Side-chain changes in a minibinder against a bacterial cupin

Target, a bacterial Cupin 2 conserved barrel domain protein: MSSGLTYRSKWGLDWQQIDVHGAAMEKAVLFEGDHGVRSAFFKMPAGLQIPHHTHTKWVQVMVLEGCMQVEQQGSETIRVEGGGVYFLDPGYPHIETALTETIVLVTQGEDRPGWM

Starting minibinder, 73 residues: QELRFNEDYSNPEIYQLGLSMYRAYKRGGAEQRRKAKRLYEDFDRALKAAGSEEEIERVILEYSDRLDDIQFL

Structure prediction before any mutation:
């Protein structure tokens, strides 16, 4: 694609099986662009838990459907329903649990000094 | 050609990291499987070449980041 505009419809997305630290789910990549930012949809069945893990990148998660429970040491455990968003700083271990069948938009990237 | 998980890793962080890569290889779709195989092979080689605890810690950090890239979560 060379138009300077890229889009993804929710129809016809390329859903792939993936494993994340033993948690099996589906992922549809939306963007892996040159701007240091990438995004994907993830589908997690009810009860799926991603065990303790850490990211080196910032991560923003918007819950599109369902409910995600997020546990992080030193923070209150939260439950984020559809329409809600949470943000994870790099370097802090956490646990995520899909309390019901959950679909999320995950956006992540590295810091871009001087952008803000 | 088929990747075999090294059950003899004694460091728990190494063991869990390698296991995550191996599971991505065994359970992932075609793209994740291909990337996970290459990543695990590189990881195992880097560990064998490491001569100090400091070098091992760097391998863990580097390969945790690379694994995150193929999981992207």
């Amino acid at each position: 694609m060379s138009s300077g505009l890229t889009y993804r419809s929710k129809w016809g997305l390329d859903w792939q099986q993936i494993d994340v630290h033993g948690a099996a789910m589906e992922k549809a990549v939306l963007f892996e662009g040159d701007h240091g930012v990438r995004s994907a949809f993830f589908k997690m069945p009810a009860g799926l838990q991603i065990p303790h893990h850490t990211h080196t990148k910032w991560v923003q998660v918007m819950v599109l459907e369902g409910c995600m429970q997020v546990e992080q040491q030193g923070s209150e455990t939260i439950r984020v329903e559809g329409g809600g968003v949470y943000f994870l700083d790099p370097g802090y271990p956490h646990i995520e649990t899909a309390l019901t069948e959950t679909i999320v938009l995950v956006t992540q990237g590295e810091d871009r000094p001087g952008w803000m | 050609q088929e990747l075999r998980f090294n059950e003899d890793y004694s460091n728990p962080e190494i063991y869990q990291l390698g296991l995550s890569m191996y599971r991505a290889y065994k359970r992932g779709g075609a793209e994740q499987r291909r990337k996970a195989k290459r990543l695990y092979e590189d990881f195992d080689r880097a560990l064998k070449a490491a001569g100090s605890e400091e070098e091992i810690e760097r391998v863990i950090l580097e390969y945790s980041d690379r694994l995150d890239d193929i999981q992207f979560l």

The site comprised strand residues of the target, including Gln17 to Val20, Lys27, Arg38, Phe42 and Gln108, and loops carrying His21 and His55 to Lys57. The binder's first two helices met the target's Gln17 to His21 stretch, its third helix met the His55 loop, and its C-terminal tail lay against largely nonpolar side chains. Every structure and outcome here was predicted by computation, not measured. Each trial was compared with the baseline, the best design up to that point.

The first trial, Leu61Tyr/Phe72Thr, improved the modelled interface. In helix 3, Leu61 had made no stable target contact, whereas tyrosine rested against target Thr56. In the tail, Phe72 had spread across target Lys27, Arg38, Ser39, Ala40 and Gln108; threonine kept only Gln108, adding a hydrogen bond to it. The two contributions could not be separated here, and both changes entered the baseline.

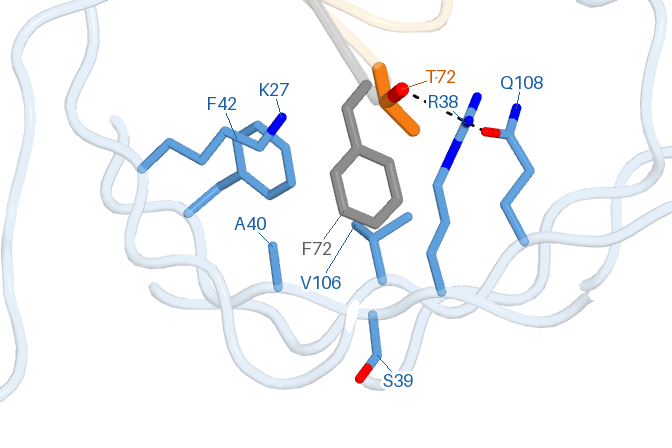
Phe72Thr, with the old side chain in gray, the new one in orange, and target residues including Lys27, Arg38 and Gln108 in blue. Dashes in these pictures mark polar contacts in a single prediction; only those that persist from model to model count as bonds in the text.

Ile70Glu/Leu73Asn ranked lower and was dropped. Both new residues formed backbone hydrogen bonds to target Lys27, which Ile70 had only grazed. Position 73, however, left target Met25, Phe42 and Ile50 for Arg38 and Gln108, and lost its backbone bonds to target His53 and His55. Loss of a hydrophobic anchor was a plausible cause, although Glu70 may have contributed.

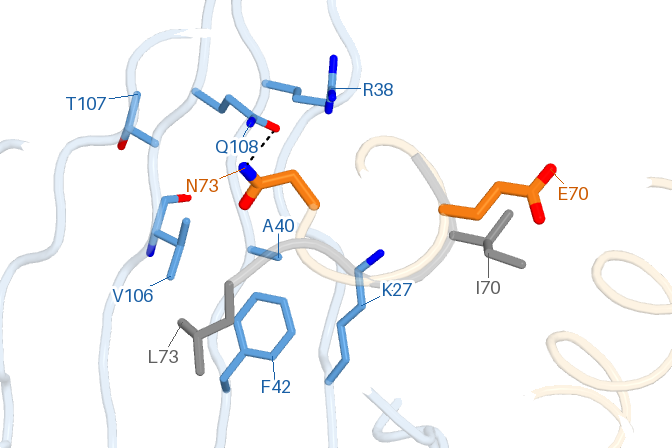
Ile70Glu/Leu73Asn near target Lys27, Arg38, Val106 and Gln108, with the old binder overlaid on the new pose.

Leu47Ala was predicted to be helpful and was carried forward. Neither residue at this helix 2 position held a contact with the target. Binder Asp69 lost its packing against target Arg38 and its salt bridge to target Lys57, which did not explain the gain.

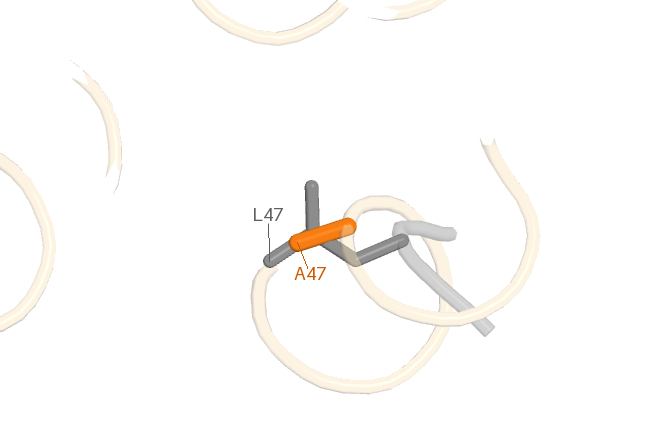
Leu47Ala, with no target residue near enough to draw.

Tyr61Leu was predicted to weaken binding greatly. Position 61 no longer reached target Thr56, and binder Ser20 and Gln71 lost contact with target His21 and Val20, respectively. This reversal isolated the value of the tyrosine, which was retained; its longer aromatic side chain may have steadied the whole binder on the site.

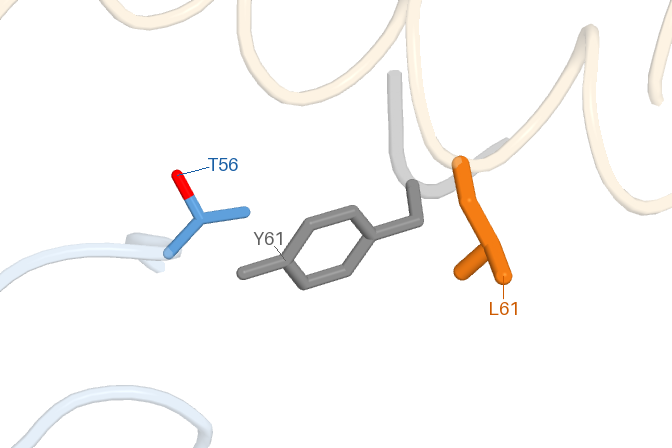
Tyr61Leu beside target Thr56.

With Glu31Thr, in helix 2, the modelled interface deteriorated. Glutamate had only brushed target Gln16, while threonine hydrogen-bonded to it, and binder Asp69 regained its salt bridge to target Lys57. These added contacts did not account for the decline, and Glu31 stayed.

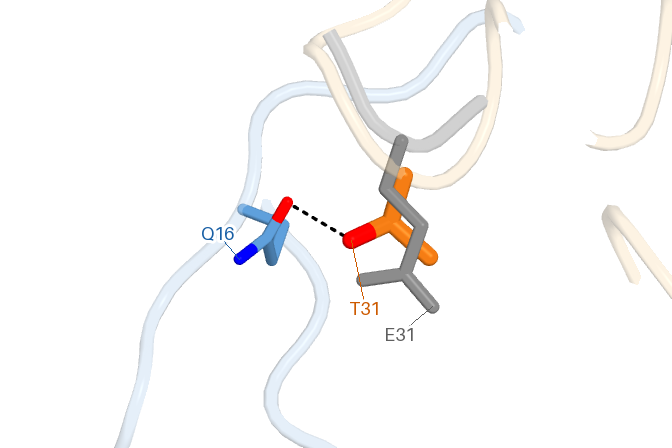
Glu31Thr beside target Gln16.

Gln71Arg, in the tail, ranked far lower. Glutamine had lain against target Val20 and His21 and hydrogen-bonded to the latter; arginine held His21 but lost Val20. Binder Ser20 also parted from target His21, and binder Tyr61 from target Thr56, suggesting that the long, charged side chain shifted the binder. The baseline stood.

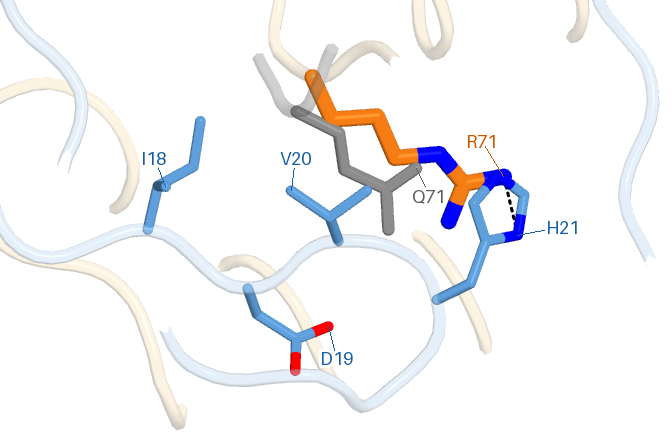
Gln71Arg with target Ile18, Asp19, Val20 and His21.

Gly18Ala was predicted to impair binding and was not kept. This helix 1 position had no persistent target contact in either form, although binder Ser20 stopped packing against target His21. Alanine usually suits a helix better than glycine, and the contacts gave no clear reason for the result.

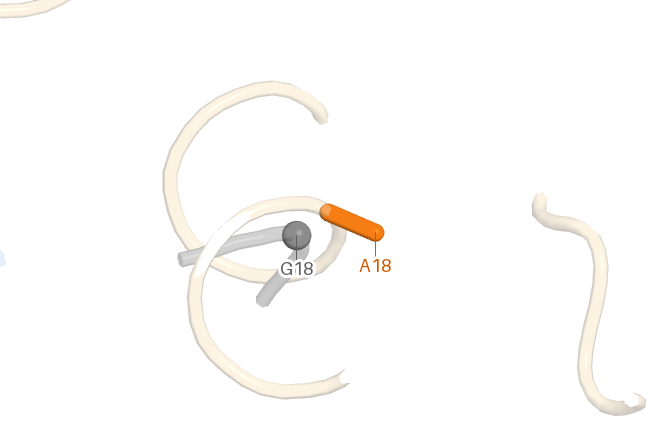
Gly18Ala, with no target residue within drawing range.

Arg27Gln, also in helix 1, was predicted to be very harmful. Arginine had packed against target Asp19 and formed a salt bridge with it, whereas neutral glutamine merely skimmed target Gln17, Asp19 and Gly22. Hydrogen bonds from binder Ser20 and Gln71 to target His21 disappeared too. The charge pair probably secured this edge of the site, and Arg27 remained.

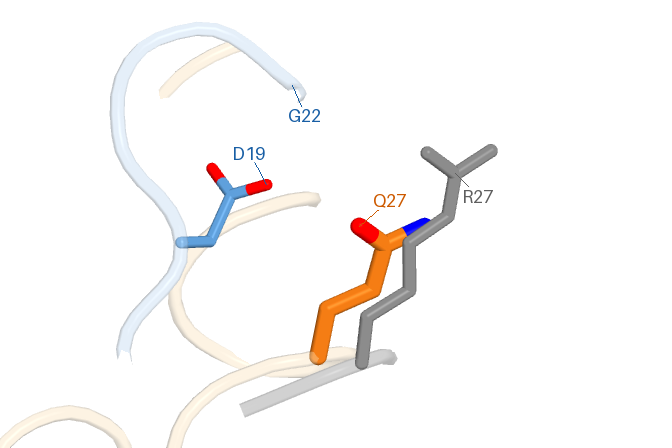
Arg27Gln with target Asp19 and Gly22.

The modelled interface deteriorated sharply with Arg23Glu/Gln32His. In helix 2, histidine preserved the packing of Gln32 against target Ile18 but not its hydrogen bond to the backbone of target Asp19. In helix 1, position 23 still touched Asp19 only lightly, but now carried a like charge. Either effect could have been responsible, and both changes were discarded.

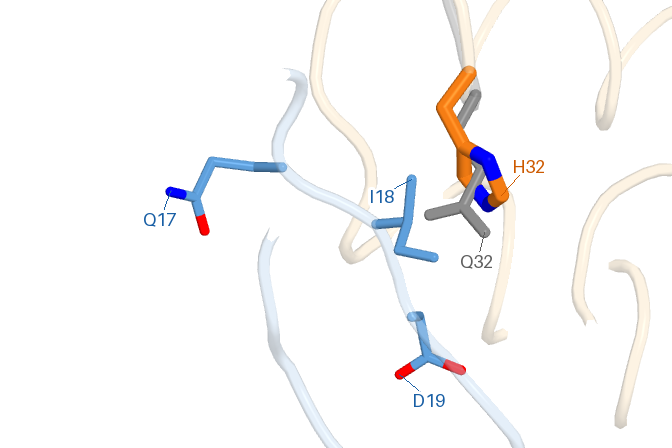
Gln32His with target Gln17, Ile18 and Asp19.

Ala24Lys/Tyr61Thr ranked far below the baseline and was set aside. In helix 1, lysine turned a marginal contact with target Asp19 into a salt bridge, but Thr61 fell short of target Thr56, and binder Asp68 lost its hydrogen bond to target His55. The earlier Tyr61Leu result pointed to removal of the tyrosine as a likely cause, without clearing Lys24.

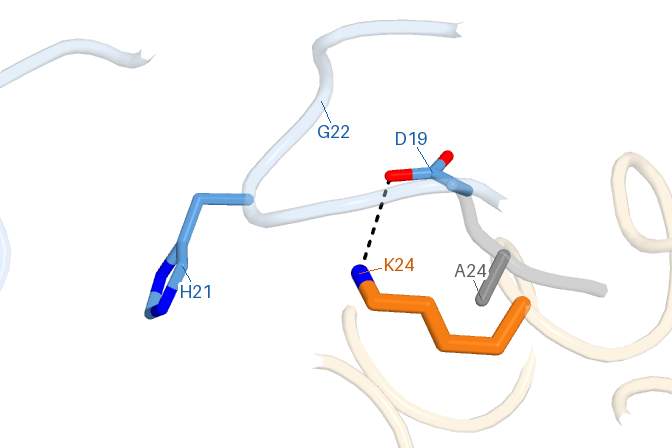
Ala24Lys with target Asp19, His21 and Gly22.

Gln71Trp was predicted to impair binding severely and was rejected. The indole still lay against target Val20 and His21 but lacked glutamine's hydrogen bond. Binder Leu73 came away from target Phe42 and Val106, and binder Tyr61 from target Thr56, as though the added bulk had displaced the tail and helix 3.

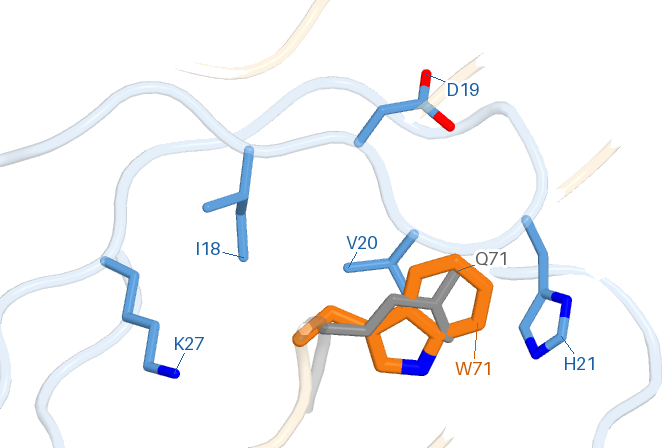
Gln71Trp with target Ile18 to His21 and Lys27.

Gln32Trp ranked far lower, leaving the baseline unchanged. The variant could not be placed reliably on the target, so its contacts were unknown. The large ring may have been unable to match glutamine's combination of packing against target Ile18 and bonding to the target backbone.

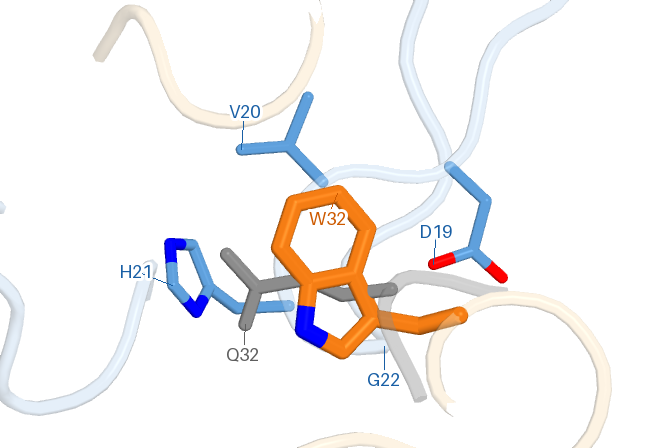
Gln32Trp near target Asp19 to Gly22, with the old binder overlaid on the new pose.

Leu73Gln was predicted to weaken binding markedly. The terminal leucine had rested on target Phe42 and Val106; glutamine instead lay against target Arg38 and made a backbone hydrogen bond to target Lys27. Asparagine had moved similarly, suggesting that this nonpolar patch suited polar amides poorly. Leucine was kept.

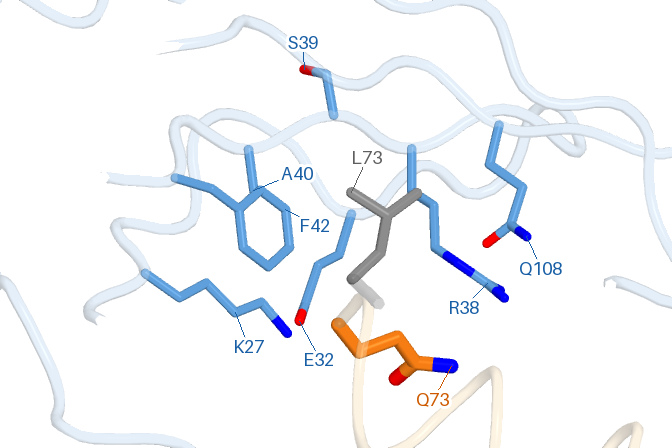
Leu73Gln with target residues including Lys27, Arg38, Phe42 and Gln108.

With Leu67Trp, in helix 3, the modelled interface deteriorated badly, and the change was dropped. Leucine had scarcely reached target His21, and tryptophan found no lasting partner. Binder Ser20 and Tyr61 lost their contacts with target His21 and Thr56, respectively, perhaps because the larger residue disturbed the packing of the helices.

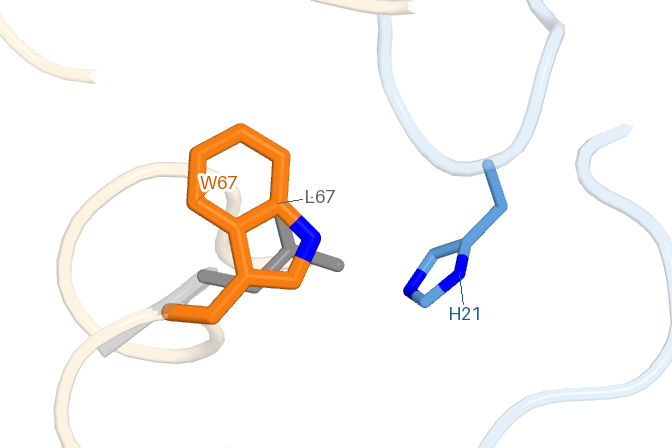
Leu67Trp beside target His21.

Gln71Thr was predicted to strengthen binding greatly and joined the baseline. Threonine gave up target His21, stayed against target Val20 and gained a backbone hydrogen bond to target Lys27. Binder Leu73 added a backbone bond to target His94 and packing against target Glu96. Together with the arginine and tryptophan results, this suggested that a compact residue at 71 let the tail settle more fully into the site.

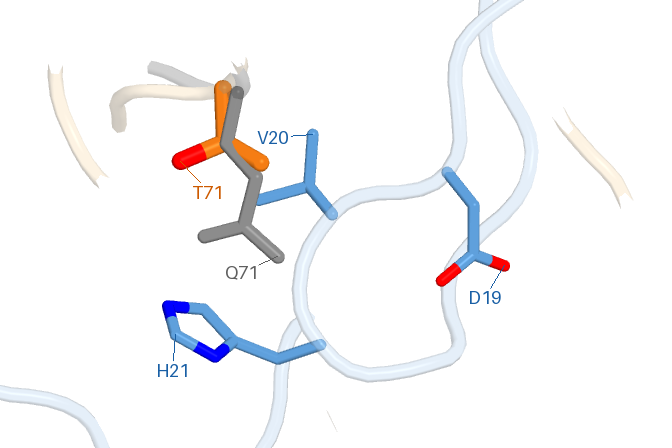
Gln71Thr with target Asp19, Val20 and His21.

Gly29Ser/Asp68Leu ranked far lower and was not adopted. In the baseline, the loop residue Gly29 made a main-chain hydrogen bond with target Gln17, and Asp68 in helix 3 hydrogen-bonded to target His55 and Gln108. Serine might have strained the loop, and a leucine side chain cannot form hydrogen bonds, but the variant's placement was too uncertain to support either explanation.

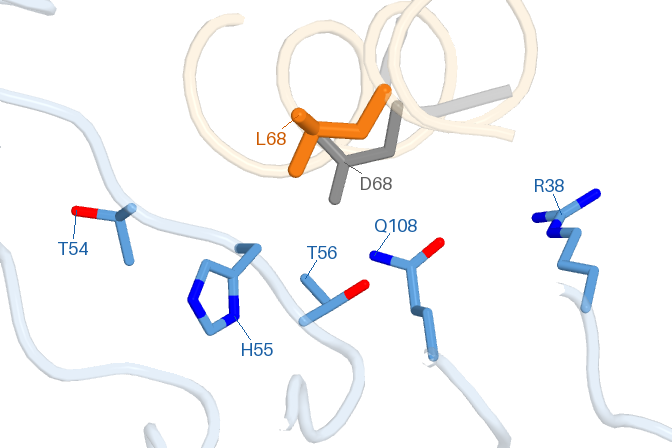
Asp68Leu with target Arg38, Thr54, His55, Thr56 and Gln108.

Glu31Asp was predicted to be harmless, ranking about level with the baseline, which was retained. Both acids made only glancing contact with target Gln16, so shortening the side chain while preserving its charge apparently mattered little.

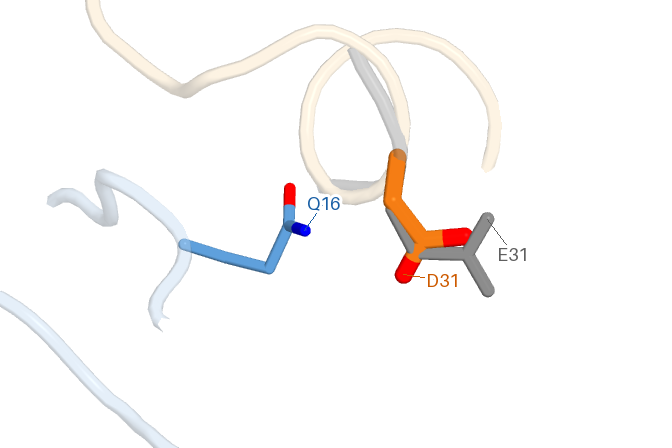
Glu31Asp beside target Gln16.

The best design carried Leu47Ala/Leu61Tyr/Gln71Thr/Phe72Thr, ranked far higher than the start and had a confidently predicted interface.

Final sequence: QELRFNEDYSNPEIYQLGLSMYRAYKRGGAEQRRKAKRLYEDFDRAAKAAGSEEEIERVIYEYSDRLDDITTL

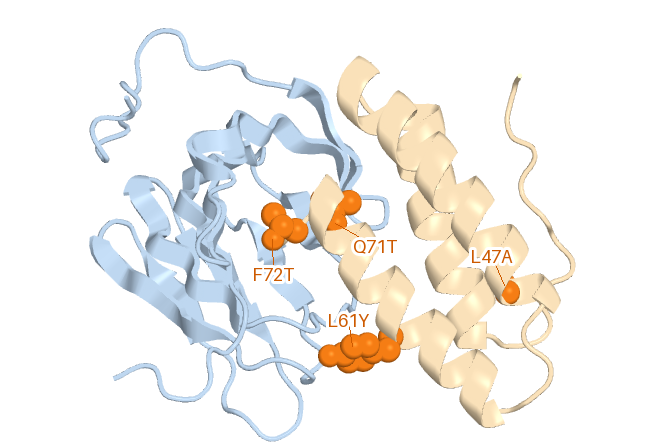
The final complex, with the target in pale blue, the binder in pale orange and side chains that differ from the start as orange spheres.

Overall, the predictions favored a binder that engaged three parts of this target. Along the target's Gln17 to His21 stretch, they favored a positive charge at binder position 27 for target Asp19 and glutamine at 32 for target Ile18 and the adjacent backbone, accompanied by hydrogen bonds from binder Ser20 and Gly29. Around the target's His55 loop, they favored tyrosine at binder position 61 against target Thr56, with binder Asp65, Asp68 and Asp69 meeting target Lys57, His55 and Arg38, respectively. In the tail, they favored a compact threonine at 71 and a hydrophobic leucine at 73, which lay among target Phe42, Met44, Ile50 and Val106 while its backbone bonded to target His53, His55 and His94. Binder Thr72 also met target Phe42 but was never tested alone, and Ala47 was preferred without any stable target contact.

The predictions argued against bulky replacements at binder positions 32, 67 and 71, polar amides at 73, smaller residues at 61 and loss of the charge at 27. An extra hydrogen bond or salt bridge was not in itself a sign of a better design.